# Mutating a minibinder against a DNA repair methyltransferase

The target was methylated-DNA--[protein]-cysteine S-methyltransferase from an Actinomycetes bacterium.

Target sequence: MLGIGECPWRRRHPTRTGHGARTEQLTVASSLTWAIVTTPLGRFAIGGTEVAITTVLLPHEVSESDLDTDPSHLVGDAARQLDEFVTGTRRTFDLALSSEGTVFQEAVWQSLSMIDYGEIRSYGWVGDQVGSPKGPRAVGQALGKNPIPIFRPCHRVVGASGLGGYGGGLALKRALLELEGVDARYL

Starting minibinder, 69 residues: MKVEEAIKILRELIDELEKRPDSRKYQQFIDFLQFVIRQYEDKGYDEEEFLIAARVASNLYKKYLERNQ

The predicted pose of the binder on its target:
């Protein structure tokens, strides 16, 4: 996986929230509100319901014309926490998150909670956590479909010989790791 | 490990987490465990994928206990 050409990471498509979700869960998505967060790393968008955050759009995915700018309390709080994280004053998040993946995808995304701020793990390590008969490539594909990046820190998963991939591009992945104190120059 | 044993373990984890005074900290994890059980019971989900999720749940439970005291 090179990460330079929108490989599996391109699956985060902004026109349909909850990529891979079942139809009944898409009905819930019709009640999303959004906040745009302008940071030194770019403009992010955070989407959610009254009860949970469901979506983070990375800078290349953000379009103001399609977003509700009157966020719920939860979405506004998530925006504040993201801003604090990017400015270096927050290391952990206190948020209700909800996603609608396959069982394998959800297992992979949940395993990310075991990777603390400033730590990195390999795709193989994630595979070991999920007991992956499917191997590191399937793990990478599931990570690329993470609907809530940063809050679920898929940027902390790297390849054996380099950064691997990232839906927001390797420049953003490297910047996130460097924010966390990881020397990503040698990855 | 058999699926029936894994379901029992997952339900016991949910019960334990829900009894905690700080159960809100684990709500995403509780929701995940319930989702996994529901997918298997409702749709006859692939046994292998279910056991993967149960293994992740057990590992996450251990990590949350260690890191939250």
């Amino acid at each position: 996986m090179l990460g330079i050409g929108e490989c599996p990471w391109r699956r985060r498509h902004p026109t349909r929230t909850g990529h891979g979700a079942r139809t009944e869960q898409l009905t819930v998505a019709s009640s999303l509100t959004w906040a745009i967060v302008t940071t030194p790393l770019g403009r992010f968008a955070i989407g959610g319901t009254e009860v949970a955050i469901t979506t983070v759009l990375l800078p290349h995915e953000v379009s103001e014309s399609d977003l509700d700018t009157d966020p719920s309390h939860l979405v506004g709080d998530a925006a504040r926490q993201l801003d604090e994280f990017v400015t270096g004053t927050r290391r952990t998040f206190d948020l209700a998150l909800s996603s609608e993946g396959t069982v394998f995808q959800e297992a992979v995304w949940q395993s990310l909670s075991m990777i603390d701020y400033g730590e990195i793990r390999s795709y193989g390590w994630v595979g070991d956590q999920v007991g992956s008969p499917k191997g590191p490539r399937a793990v990478g594909q599931a990570l690329g479909k993470n609907p809530i990046p940063i809050f679920r820190p898929c940027h902390r998963v790297v390849g054996a010989s380099g950064l691997g991939g990232y839906g927001g591009g390797l420049a953003l992945k490297r910047a996130l790791l460097e924010l966390e104190g990881v020397d990503a120059r040698y990855l | 490990m058999k699926v029936e044993e894994a379901i029992k373990i997952l339900r016991e984890l949910i019960d334990e987490l829900e009894k905690r005074p700080d159960s809100r900290k684990y709500q995403q994890f509780i929701d995940f465990l319930q989702f996994v059980i529901r997918q298997y019971e409702d749709k006859g989900y692939d046994e292998e994928e279910f056991l993967i999720a149960a293994r992740v749940a057990s590992n996450l439970y251990k990590k949350y206990l260690e890191r939250n005291q």

The site centered on a target helix bearing V103, E106, A107, Q110 and M114, with a second helical stretch around V130 and flanking loops containing L97, D116 and K134. The binder's helix 2 lay against the L97 end, while helix 3 reached from V103 past V130 to D116.

All structures and outcomes here were computed, not measured. Each design was made from, and compared with, the best one so far, called the parent.

## I52M

I52, in binder helix 3, packed against target V130. Computationally, the binder carrying I52M bound comparably to the parent, which was kept. Methionine made no lasting target contact, suggesting that the V130 contact mattered little in this setting.

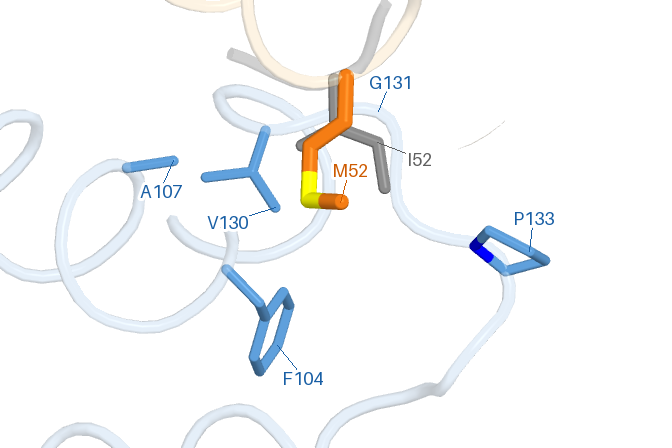
I52M near target F104, V130 and P133, with the old side chain gray, the new one orange and target residues blue. Here and below, any dashes link polar atoms that lie close in one sampled model; the description keeps to bonds found in a majority of the models.

## E49N

E49, in binder helix 3, lay against target V103 and formed a salt bridge with target K134. The E49N mutation tightened predicted binding, and this design became the parent.

Asparagine kept the V103 contact but not the salt bridge. The binder shifted, pairing its K63 with target D116 and hydrogen-bonding its N59 to target Q129, while its Q28 lost a bond to the target L95 backbone. The shorter, neutral side chain may have allowed a better overall seating.

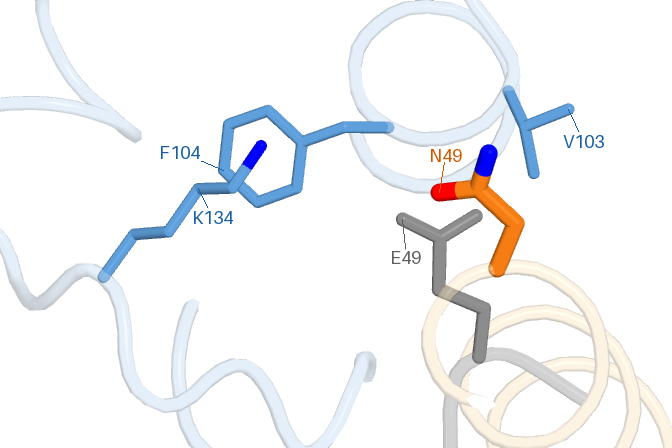
E49N with target V103, F104 and K134.

## F35M and N49K

Binder F35, in helix 2, and N49 both rested on target V103. Following F35M and N49K, the target was predicted to be bound far worse than by the parent, and both were dropped.

In the shifted complex, M35 touched target E106 instead and K49 only grazed V103. Poorer cover of that hydrophobic valine is a plausible cause, though the two mutations cannot be separated.

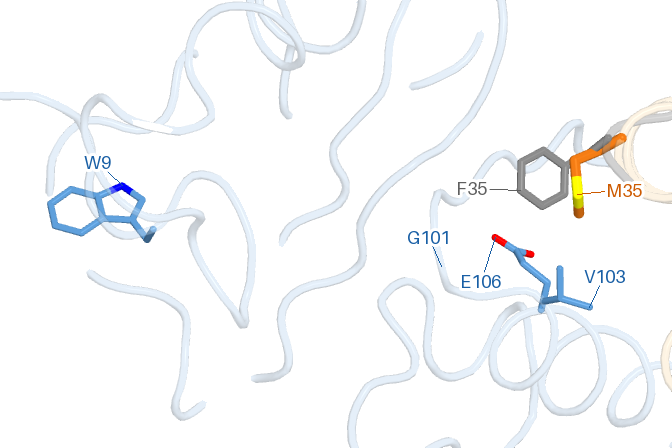
F35M with target G101, V103 and E106.

## Q27L and L60A

Q27, in binder helix 2, had no stable target contact, while L60, in helix 3, packed against target M114. In silico, affinity declined with Q27L and L60A, so the parent stayed.

L27 remained out of contact, and A60 still reached M114 as the binder moved. Alanine offers methionine less nonpolar surface than leucine does, which might explain the decline, but Q27L could also have contributed.

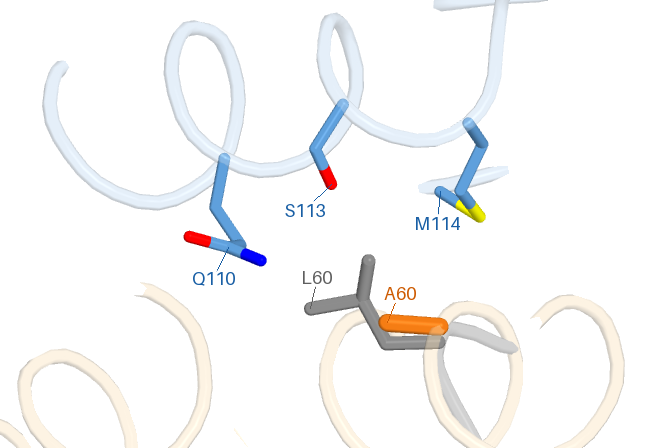
L60A with target Q110, S113 and M114.

## I52A

Binder I52 now only brushed target F104, A107 and V130. The binder bearing I52A underperformed the parent in predicted binding and was set aside.

Alanine made no consistent contact. The binder repositioned, its N49 leaving target V103 and its R55 leaving target V130 and G131. The cost may have come from this rearrangement more than from isoleucine's own light contacts.

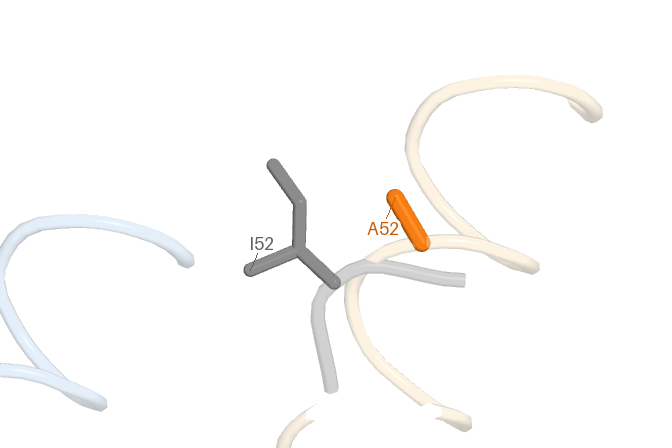
I52A, with the old binder laid onto the new pose and no target residue close enough to draw.

## Q28N

Q28, in binder helix 2, packed against target L97 and hydrogen-bonded through its backbone to target Q110. Computationally, the Q28N binder bound more favorably than the parent and replaced it.

With the binder reseated, asparagine still touched L97 and now hydrogen-bonded to the backbone of both target L95 and L97. Being one methylene shorter probably placed its amide where the loop's backbone could meet it.

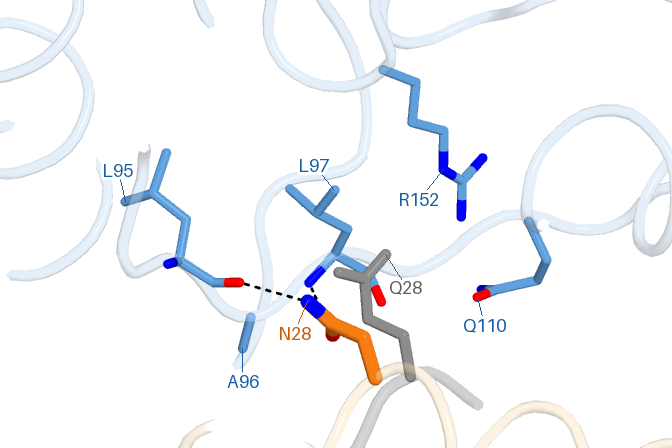
Q28N with target L95, L97 and Q110.

## S58I

S58, in binder helix 3, made no steady contact with the target. Introducing S58I loosened predicted binding, and serine was retained.

Isoleucine found no partner either, but the binder shifted and its K63 lost the salt bridge to target D116. The effect seems indirect, and the contacts do not show what caused the shift.

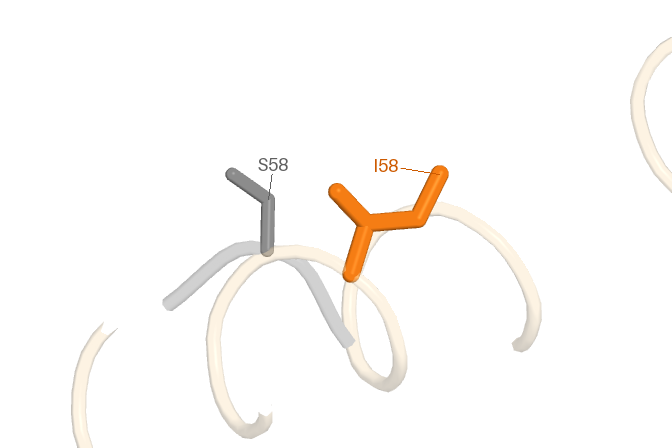
S58I, with no target residue close enough to draw.

## R24N and Y45E

Binder R24, in helix 2, and Y45, in the loop before helix 3, had both lost their initial target contacts by this point. Following R24N and Y45E, the target was predicted to be bound better than by the parent, and both were carried forward.

N24 stayed clear of the target, while E45 settled against target V103, presumably through its methylene groups. In the new orientation, binder R55 also hydrogen-bonded to the target Q129 backbone. This design alone could not assign the credit.

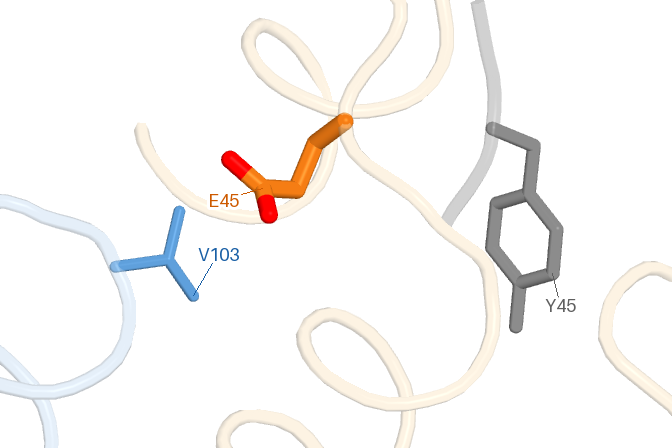
Y45E with target V103, the old binder laid onto the new pose.

## F35K

Binder F35 lay across target V103 and E106. In silico, the F35K variant's affinity fell far below the parent's, and it was discarded.

Lysine formed a salt bridge with E106 and a hydrogen bond to the target S99 backbone, but left V103. Binder R55 and R67 also lost hydrogen bonds to the target backbone. The new polar contacts apparently could not replace a flat ring covering the valine.

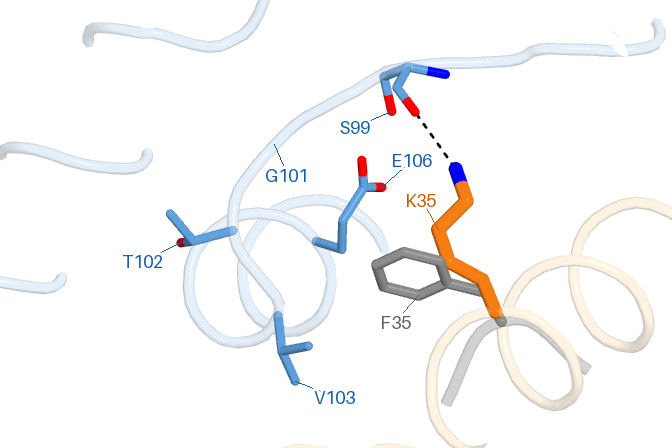
F35K with target S99, V103 and E106.

## F35L and E45Q

Binder F35 touched target V103 and E106, and binder E45 also touched V103. The design bearing F35L and E45Q greatly underperformed the parent in predicted binding, so neither was kept.

Q45 held on to V103, but L35 reached only E106. Binder V56 also lost target S111, and R55 its bond to the target Q129 backbone. Leucine may be too short to replace the ring, although E45Q could share the blame.

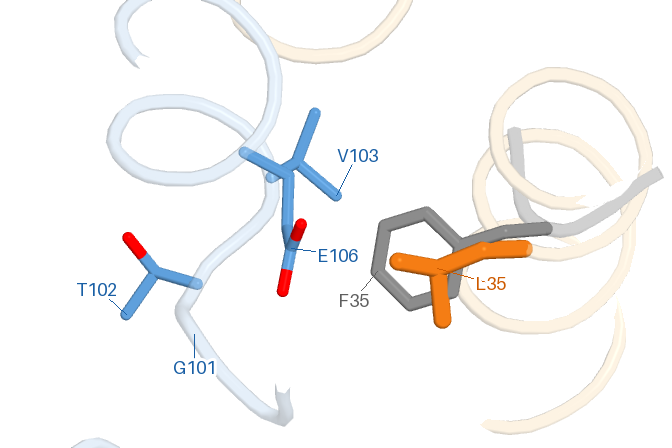
F35L with target T102, V103 and E106.

## F35L and R67V

Binder F35 covered target V103 and E106, while R67, in helix 3, hydrogen-bonded to the target S113 backbone and paired with target D116. Computationally, the binder carrying F35L and R67V bound far less favorably than the parent, which remained.

L35 again missed V103, and V67, short and uncharged, lost both of arginine's interactions. Either loss could have mattered, though the repeat cast further suspicion on leucine.

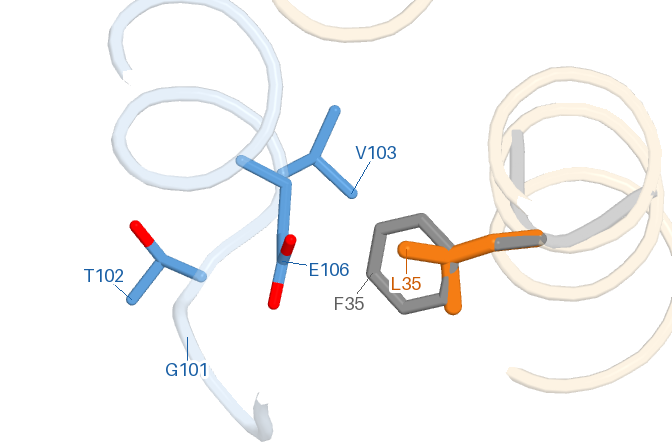
F35L with target G101, V103 and E106.

## F50V and I52A

In binder helix 3, F50 had no stable target contact, while I52 packed against target F104 and V130. Together, F50V and I52A tightened predicted binding, giving a new parent.

V50 just grazed target V103, and A52 nestled against target V130 and P133. Binder F35 gained target T102, and binder R55 and V56 packed against target Q129, although R55 and N59 lost bonds to its backbone. Smaller side chains may have let helix 3 settle closer. Since I52A alone had hurt an earlier parent, alanine's value seemed to depend on F50V or the intervening mutations.

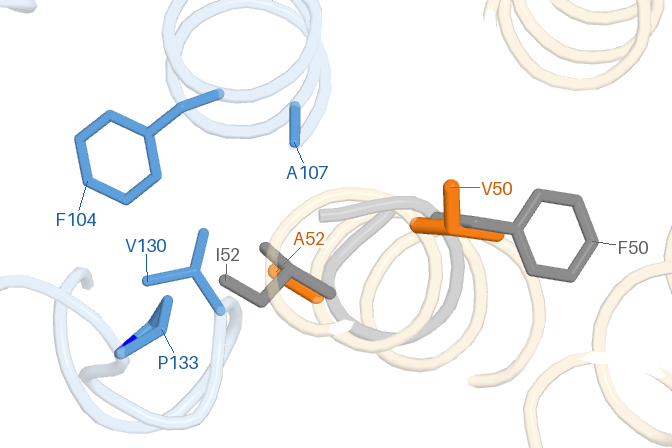
I52A and F50V with target F104, V130 and P133.

## E45Y

E45, in the binder loop, rested on target V103. Following the reversion E45Y, the target was predicted to be bound worse than by the parent, so glutamate stayed.

Tyrosine made no lasting contact, and binder F35 lost target T102. This single change suggests that glutamate contributed to the earlier R24N and Y45E gain, perhaps by fitting beside V103 more readily than a bulky ring.

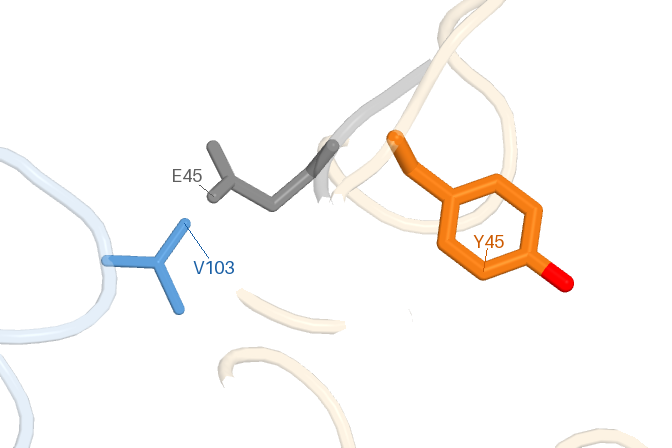
E45Y with target V103.

## A52W

Binder A52 sat against target V130 and P133. In silico, the A52W variant's affinity dropped steeply relative to the parent, and it was not kept.

Tryptophan added contacts with target F104, G131 and K134, including a hydrogen bond to the G131 backbone. However, binder R55 and V56 lost target Q129, and R55 lost its bond to the target D128 backbone. The large ring probably propped helix 3 away, so its extra contacts came at its neighbors' expense.

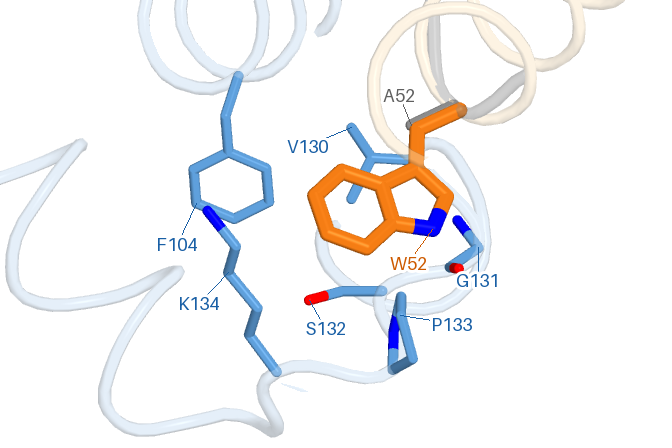
A52W with target F104, V130, G131, P133 and K134.

## E48D and V56I

In binder helix 3, E48 skimmed target P133, while V56 nestled among target A107, Q110, S111, Q129 and V130. The binder bearing E48D and V56I underperformed the parent in predicted binding, and both were dropped.

D48 still skimmed P133, and I56 kept every partner except A107. An extra carbon may fit this snug hollow poorly, though E48D cannot be excluded.

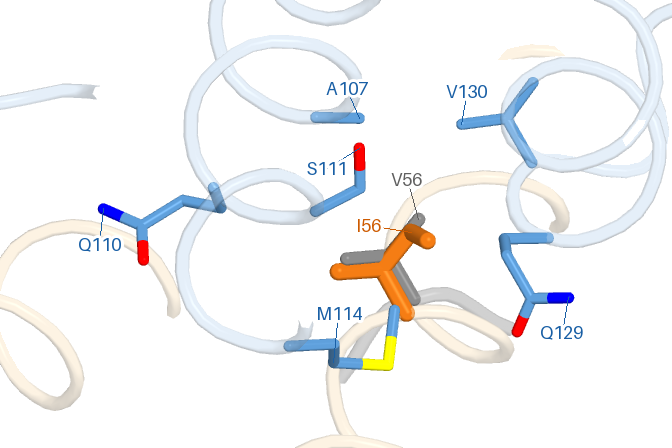
V56I with target A107, Q110, S111, Q129 and V130.

## F35Q and V36I

Binder F35 spanned target T102, V103 and E106, and neighboring V36 touched V103. Computationally, the binder carrying F35Q and V36I bound much less favorably than the parent, which was retained.

Q35 kept only E106, and I36 lost contact. The binder shifted, and its R55 and R67 lost backbone hydrogen bonds to the target. Uncovering V103 was again a likely cause, though neither mutation was tested alone.

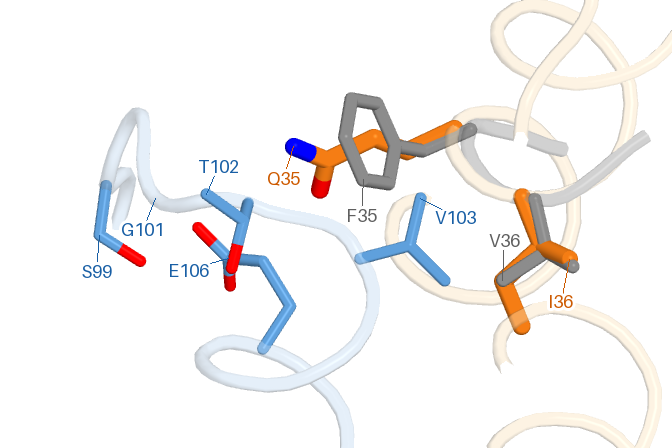
F35Q and V36I with target T102, V103 and E106.

## F32W

F32, in binder helix 2, packed against target E106, A107 and Q110. The F32W mutation loosened predicted binding and was not adopted.

Tryptophan lost A107 and the binder moved. Its Y64 gained a bond to the target S113 backbone, but N28 lost its bond to target L95, and F35 lost target T102 and E106. The larger ring probably displaced helix 2.

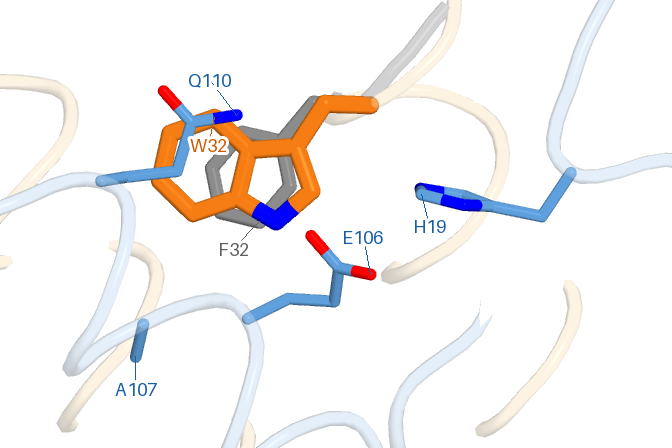
F32W with target E106, A107 and Q110, the old binder laid onto the new pose.

## The resulting binder

The best design carried R24N, Q28N, Y45E, E49N, F50V and I52A. It was predicted to bind far better than the starting binder, with a confidently modelled interface.

Final sequence: MKVEEAIKILRELIDELEKRPDSNKYQNFIDFLQFVIRQYEDKGEDEENVLAAARVASNLYKKYLERNQ

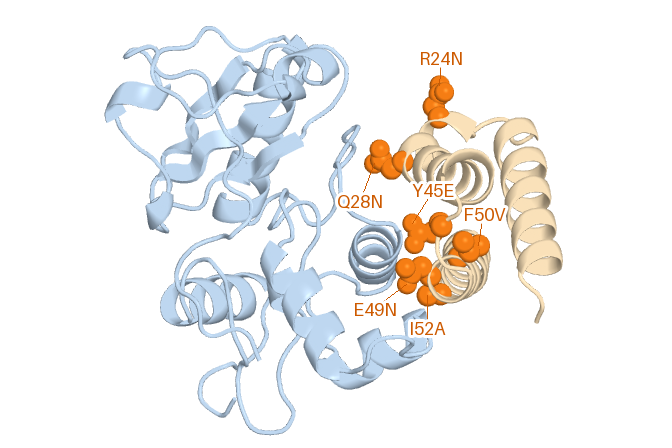
The final complex, with the target pale blue, the binder pale orange and side chains that differ from the start as orange spheres.

## What this target wants

The predictions favor phenylalanine at binder position 35, covering target V103. Every design that replaced it lost that contact and fared far worse, although only lysine was tested alone. They also favor phenylalanine over tryptophan at binder position 32, against target A107.

Around these rings, the models prefer asparagine at binder position 28 to hydrogen-bond to the target's L95–L97 backbone, and glutamate at 45 and asparagine at 49 beside target V103. Binder position 52 should avoid great bulk, with alanine favored only in the later setting that included V50. Less certainly, they favor keeping binder V56 in its hollow, L60 on target M114, R55 at the target D128 backbone, and K63 and R67 paired with target D116.

The predictions argue against oversized rings, and against adding a contact or salt bridge at the cost of the packing on either helix.